The binder covered a largely hydrophobic surface on an SRPBCC domain-containing protein from Saccharomycetales, where a helix lay beside strands and loops. Leucines, isoleucines and methionines made up much of this patch, with serines and a lysine offering polar contacts.

Target sequence: MPLISETIEIDCDVQKVRKTFQNFINYSSWTAFIQTIEVTTPGKTQDTVSVGDELKVKVCLPKSKKESIFTPTVLENSESCFKWCGTLLSNYIFSGEHSFTFKQLENGSTEVIQSENFTGMLSSPIFMLIGEDTKEGFKLFNAALKQESEKKD

Starting design, a helical minibinder of 92 residues: DEEEEEREELMRLLRRLREQALEMRRSGSRDGLRAIKIFRTVLIIAAQYAGSDNEDQIEFIIDAAEDYLDSEELLDFILRFIEELMRAIEQQ

Backbone model:
Amino acid sequence: MPLISETIEIDCDVQKVRKTFQNFINYSSWTAFIQTIEVTTPGKTQDTVSVGDELKVKVCLPKSKKESIFTPTVLENSESCFKWCGTLLSNYIFSGEHSFTFKQLENGSTEVIQSENFTGMLSSPIFMLIGEDTKEGFKLFNAALKQESEKKD
Amino acid sequence: DEEEEEREELMRLLRRLREQALEMRRSGSRDGLRAIKIFRTVLIIAAQYAGSDNEDQIEFIIDAAEDYLDSEELLDFILRFIEELMRAIEQQ
Repeated sequence: MPLISETIEIDCDVQKVRKTFQNFINYSSWTAFIQTIEVTTPGKTQDTVSVGDELKVKVCLPKSKKESIFTPTVLENSESCFKWCGTLLSNYIFSGEHSFTFKQLENGSTEVIQSENFTGMLSSPIFMLIGEDTKEGFKLFNAALKQESEKKD
Repeated sequence: DEEEEEREELMRLLRRLREQALEMRRSGSRDGLRAIKIFRTVLIIAAQYAGSDNEDQIEFIIDAAEDYLDSEELLDFILRFIEELMRAIEQQ
């Protein structure tokens, strides 16, 4: 079961980083890789989304430049973690648990880990195809989050 | 019984596509357009088997394959994809 994981240290407190991450409506102004996140469960917003709610997520792989839209389900939304489960084609073919963890460090910074576990009957060949591009995407998103979080209000 | 017949038809299609890709590899073919046509058909079969109709995701996978793989690598990848899909369908 393949795993991609990319870590970054962001020089601001965890509440700022988490708030920046959760402000999906502003993504078009600063993100890379994950272009948009929209909460699609009726009556829910980025501020009220919870486990079981549905998202519409648009990504752009940095090398191929191809955009893809998928509709994952939220698995966790806490101060320390935002996690969803998404699919490529279907959950039987290729499924991934995408996770962001946020940890307050003693030096005042925040550790962000973006990771994904791949599952599904065709996960191995699809991972061989897009895994490195996806890993680069994780790095780019993490760096963009750092830049945006560290901006002064 | 209708489900079993549909599975058997999908397997027949996949075997035929596999044979076409194997023949292309044996002959040293560099016909990338033909290889992509085979791959698109395989992805359509995979989506139908899984109950999906997401054409944008099919094109996403094809574009990634074209960006990352040369013609020999593409044929090897397509063959592996077909074999994994056939195994999954047989286990149902």

All structures were computed, and every effect on binding is a prediction drawn from them rather than a measurement. Each step made substitutions in the parent, the best binder up to that point.

## Step 1: positions 57, 60, 73 and 81

The substitutions were Q to D at position 57 and F to W at 60 in helix 3, with E to K at 73 and F to A at 81 in helix 4. Q57 had hydrogen-bonded to the target backbone at T87 and L89, and F60 had touched target L61, K66, S68 and L88. E73 had no stable partner, while F81 had rested on target L122, P125 and I126.

The set was predicted to improve binding greatly and became the parent. W60 hydrogen-bonded to target S68 and reached F70 and I130, and D57 kept the bond to target L89. K73 remained free, and A81 touched only target P125. Tryptophan's broad ring and NH group may suit this partly polar site, but no substitution could be credited alone.

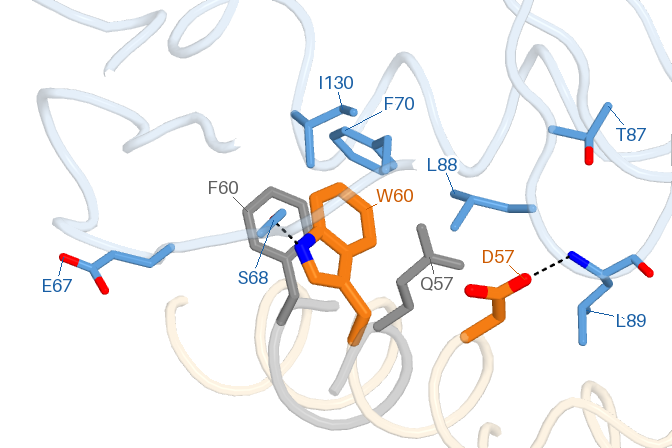
F to W at 60 and Q to D at 57, with old side chains gray, new ones orange, and target residues including S68, F70, L89 and I130 blue. Here and below, any dashes link polar atoms that lie close in one sampled model; the discussion ignores those that don't recur across predictions.

## Step 2: position 64

A to H at position 64 replaced a helix 3 alanine that only grazed target K66 and I130. This was predicted to improve binding and was carried forward. H64 packed against both residues, probably filling space that a methyl group could not.

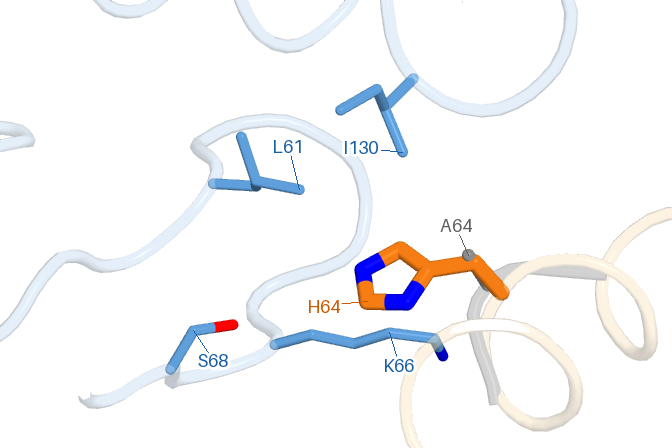
A to H at 64, beside target K66 and I130.

## Step 3: position 81

A to F at position 81 restored the starting residue where alanine had touched target P125. The reversal was predicted to impair binding, so alanine stayed. F81 added target L122, but binder I61 lost target I126 and binder Y68 lost its bond to the target L129 backbone. The ring may have wedged neighboring contacts apart.

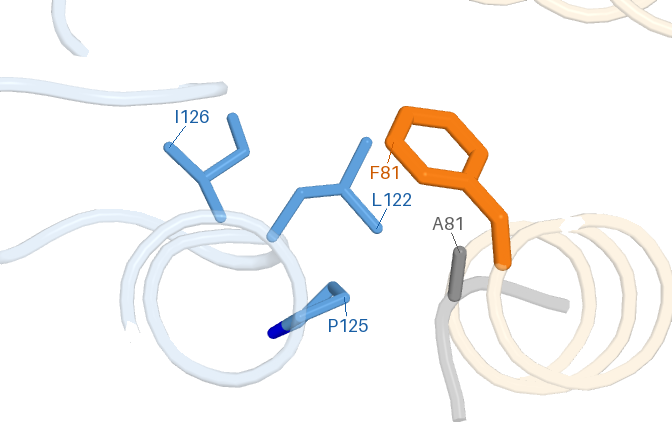
A to F at 81, near target L122, P125 and I126.

## Step 4: positions 43, 61, 67 and 76

This step combined L to I at position 43, I to W at 61, D to E at 67 and D to G at 76. I61 had sat against target L88 and I126, and D67 had formed a salt bridge with target K66. L43 and D76 had skimmed target L122 and M128, respectively.

Predicted to impair binding severely, the set was dropped. W61 added target L122 and E67 kept the bridge, but binder D63 lost its own bridge to K66, and binder H64 left target I130. Crowding by tryptophan or a helix loosened by glycine could have contributed.

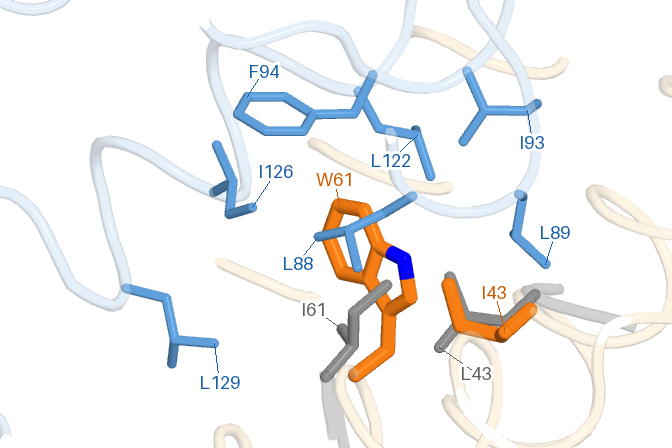
I to W at 61 and L to I at 43, among target L88, L89, L122 and I126.

## Step 5: positions 50, 76, 80 and 81

A to V at position 50 came with D to I at 76, R to A at 80 and A to L at 81. A50 had touched target I93, and D76 had grazed target M128. R80 and A81 had both met target P125, with R80 also hydrogen-bonding to target S124.

Together they were predicted to impair binding greatly, and the parent stood. V50 added target S90 and L81 shifted to target M121 and L122, while I76 and A80 made no lasting contact. As in step 3, a larger residue at 81 accompanied loss of the I61 contact with target I126, hinting at similar crowding.

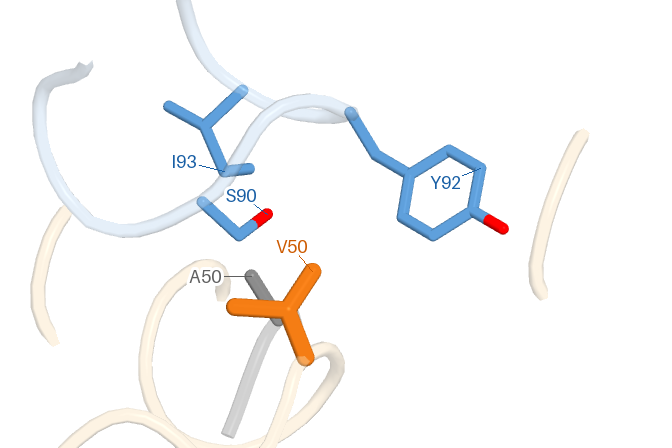
A to V at 50, beside target S90, Y92 and I93.

## Step 6: positions 65, 68, 77 and 85

The substitutions were A to I at position 65, Y to A at 68, F to V at 77 and L to Q at 85. A65, Y68 and F77 had all contacted target L129, with F77 also on target M128. L85 had brushed target M121.

This combination was predicted to impair binding sharply and was discarded. The binder could not be placed reliably, so contacts could not show which substitution was responsible.

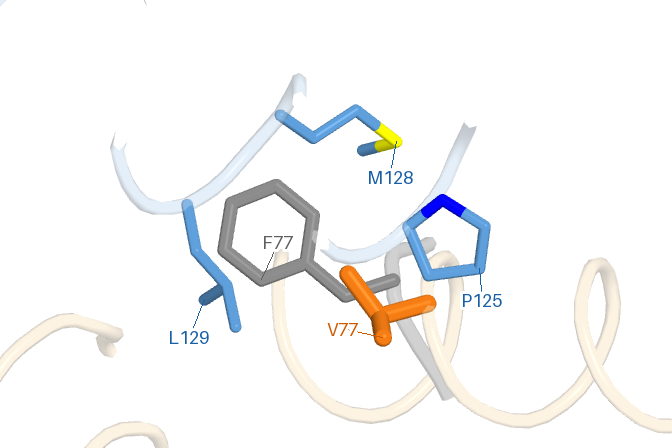
F to V at 77, with target P125, M128 and L129.

## Step 7: position 49

Y to H at position 49 changed a helix 2 ring that lay on target M121. Predicted binding stayed about the same, and tyrosine was retained. H49 still met M121, suggesting that a smaller ring was enough.

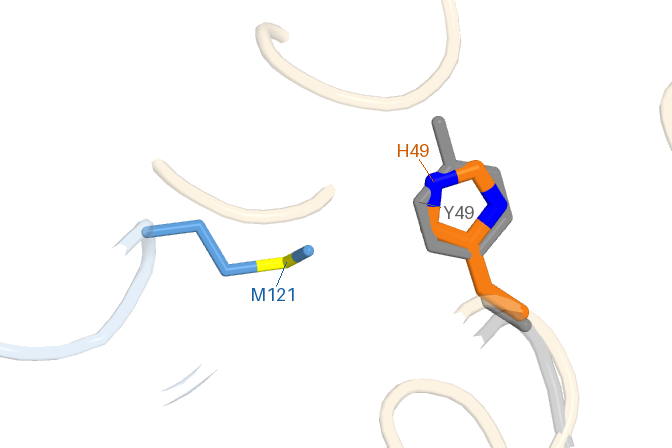
Y to H at 49, next to target M121.

## Step 8: position 64

H to G at position 64 removed the side chain lying against target K66 and I130. Its removal was predicted to impair binding greatly, so histidine stayed. G64 had no persistent contact, and binder D63 lost its salt bridge to K66. Glycine probably left a gap and made the helix more flexible.

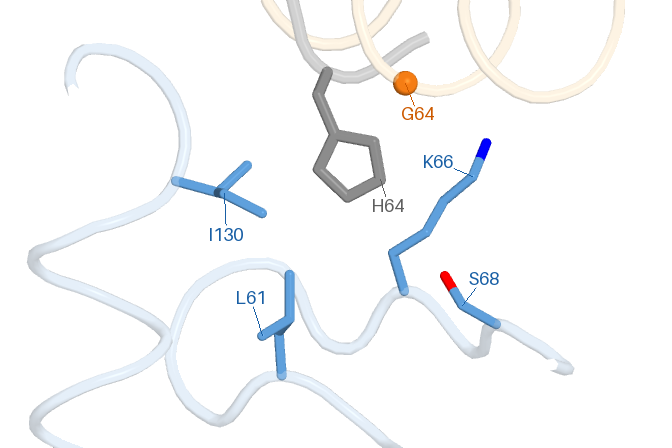
H to G at 64, near target L61, K66, S68 and I130.

## Step 9: positions 46, 58, 60 and 76

A to K at position 46 was joined by I to L at 58, W to K at 60 and D to G at 76. W60 had engaged target S68, L88 and I130, and I58 had touched target L89. A46 had only just reached target I93 and L122, as D76 had target M128.

The four were predicted to impair binding heavily and were not kept. No dependable model of the complex emerged. Losing the tryptophan and facing hydrophobic residues with lysines were plausible causes, though neither was isolated.

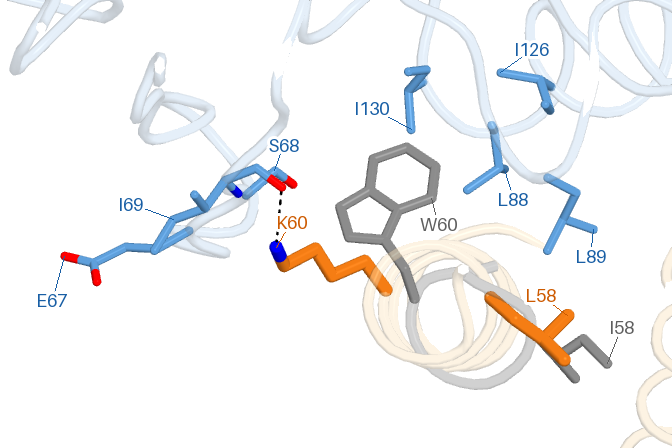
W to K at 60 and I to L at 58, with target S68, L88, L89 and I130.

## Step 10: position 88

A to L at position 88 enlarged a helix 4 residue touching target M121. Leucine was predicted to impair binding and was rejected. It still touched M121, now joined by binder L85, so the contacts did not explain the decline.

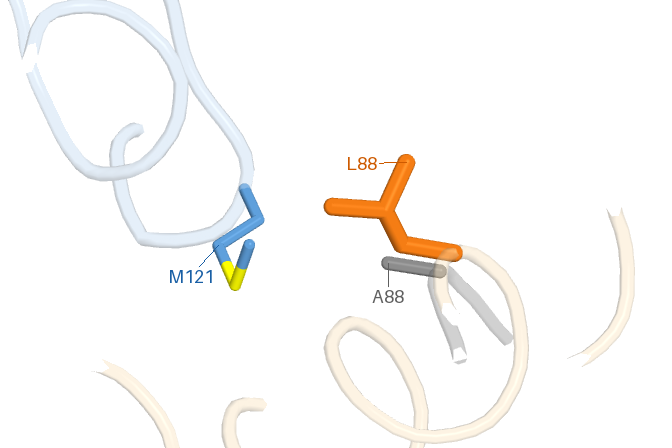
A to L at 88, against target M121.

## Step 11: positions 43, 50, 61 and 81

This step made L to Y at position 43, A to Y at 50, I to F at 61 and A to Q at 81. In that order, the old residues had met target L122 (lightly), I93, the L88 and I126 pair, and P125.

The parent was kept, as these were predicted to impair binding greatly. The variant's placement was uncertain. Every side chain had grown, perhaps beyond what the interface could accommodate.

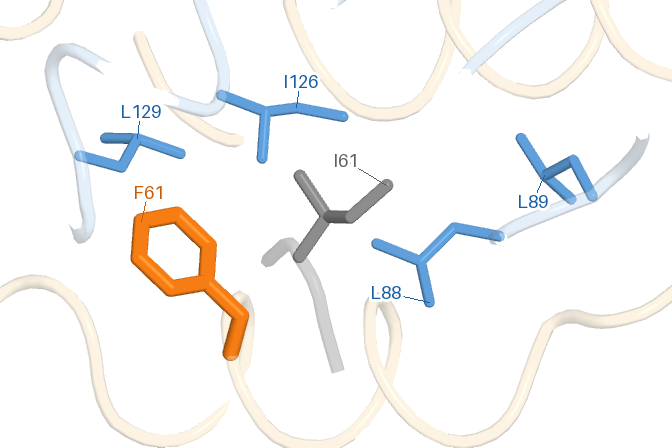
I to F at 61, with the variant overlaid on the parent's pose beside target L88, L89, I126 and L129.

## Step 12: position 52

S to Y at position 52 replaced a loop serine that touched target L89 and hydrogen-bonded to its backbone. This alone was predicted to impair binding severely, and serine stayed. Y52 lay on target S90 instead, with the bond gone. The ring was probably too long to put its hydroxyl where serine's had been.

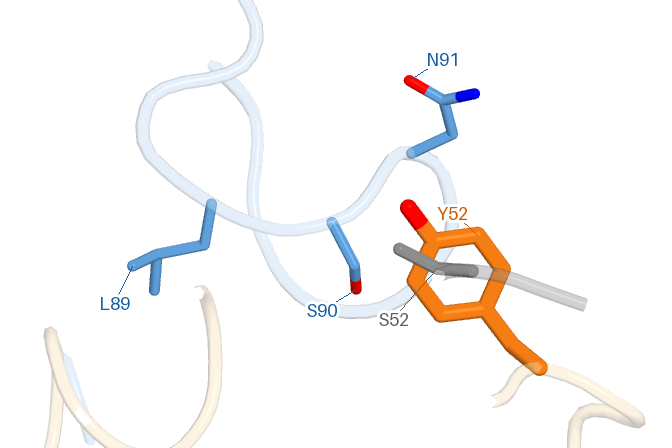
S to Y at 52, by target L89, S90 and N91.

## Step 13: position 65

A to E at position 65 changed a helix 3 alanine resting on target L129. Glutamate was predicted to impair binding greatly and was set aside. No reliable placement was found, possibly because a larger, charged group could not be buried against leucine.

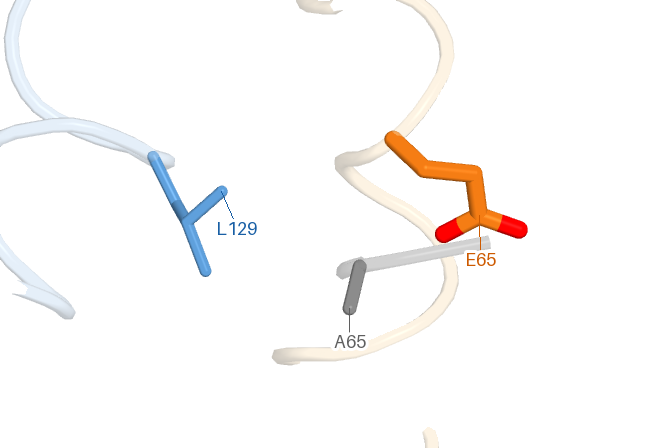
A to E at 65, with target L129.

## Step 14: position 64

H to Q at position 64 again altered the contact with target K66 and I130. Binding was predicted to be essentially unchanged, and histidine remained. Q64 packed only on I130, while binder D63 gained a backbone hydrogen bond with K66. Given the alanine and glycine results, reach seemed to matter more than a ring.

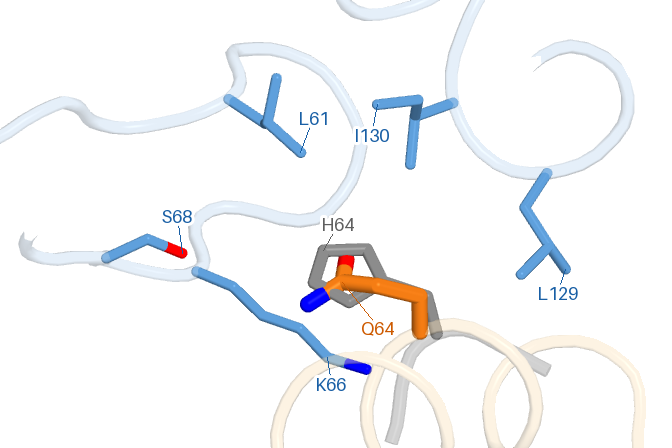
H to Q at 64, near target K66, L129 and I130.

## Step 15: position 77

F to V at position 77 shrank a helix 4 residue lying on target M128 and L129. On its own, it was predicted to improve binding greatly, giving a new parent. V77 kept both contacts and added target P125, while binder K73 now touched M128 and hydrogen-bonded to its backbone. The smaller side chain probably let helix 4 settle closer, a benefit hidden in step 6 by the accompanying substitutions.

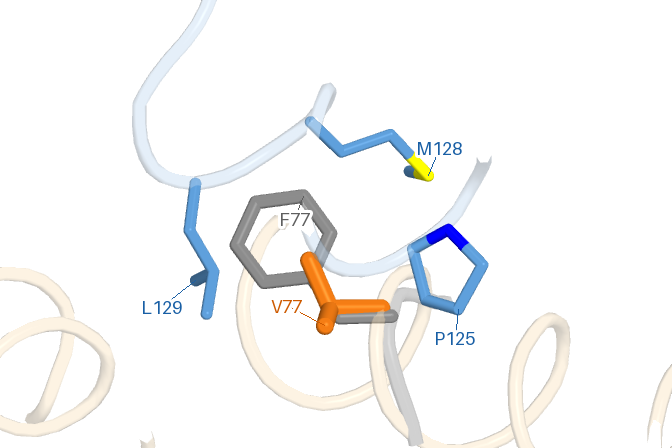
F to V at 77, beside target P125, M128 and L129.

## Step 16: position 80

R to S at position 80 shortened a residue that hydrogen-bonded to target S124 and lay along P125 and M128. Little change in binding was predicted, and arginine stayed. S80 kept only P125, suggesting that arginine's other contacts added little net benefit.

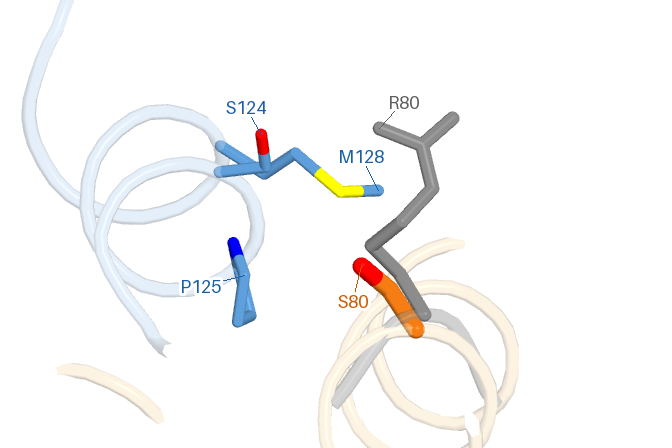
R to S at 80, near target S124, P125 and M128.

## Step 17: positions 47, 58, 64 and 81

A to W at position 47 came with I to M at 58, H to E at 64 and A to I at 81. A47 had grazed target L89 and I93. I58 had contacted target L89, H64 target K66 and I130, and A81 target P125.

The group was predicted to impair binding and was not adopted. W47 hydrogen-bonded to target S90 and I81 added target L122, but M58 and binder S52 both lost target L89. E64 bonded to target S64 yet sat near the negative target D133. Repulsion and the lost loop contacts may have outweighed the gains.

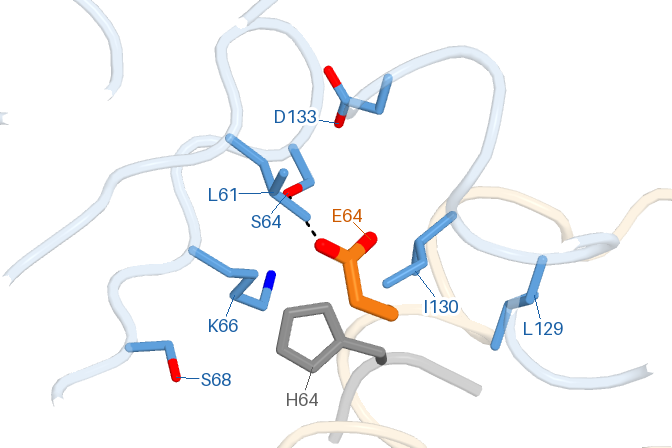
H to E at 64, among target S64, K66, I130 and D133.

## The resulting design

The best design came from step 15 and was predicted to bind far better than the start. It carried Q to D at position 57, F to W at 60, A to H at 64, E to K at 73, F to V at 77 and F to A at 81.

Final sequence: DEEEEEREELMRLLRRLREQALEMRRSGSRDGLRAIKIFRTVLIIAAQYAGSDNEDDIEWIIDHAEDYLDSEKLLDVILRAIEELMRAIEQQ

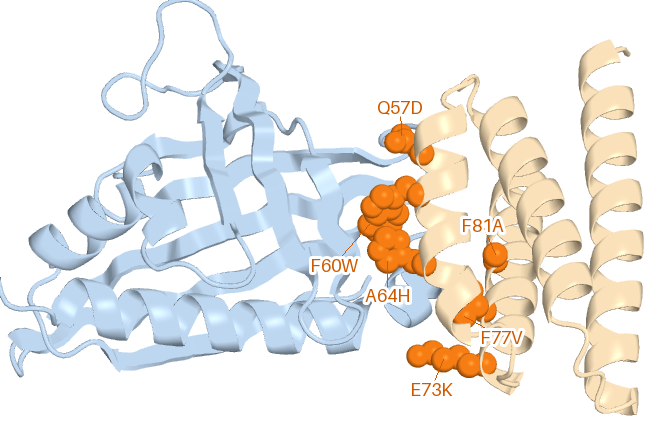
The final complex, with the target pale blue, the binder pale orange, and side chains that differ from the start as orange spheres.

## What the target wanted

The predictions favored an interface carried by binder helices 3 and 4. Position 64 needed enough length to reach target I130, as histidine or glutamine had. Binder W60 and I61 covered the hydrophobic patch around target L88, and binder D63 and D67 paired with target K66, though none was tested alone. Binder S52 and D57 held the target L89 backbone with short polar side chains.

Facing target M121 through L129, compact hydrophobic residues were favored: valine at binder position 77 and alanine at 65, 81 and 88. Positions 49 and 80 tolerated histidine and serine, respectively. The predictions argued against phenylalanine at 77 or 81, leucine at 88, tyrosine at 52, glycine at 64 and a negative charge at 65.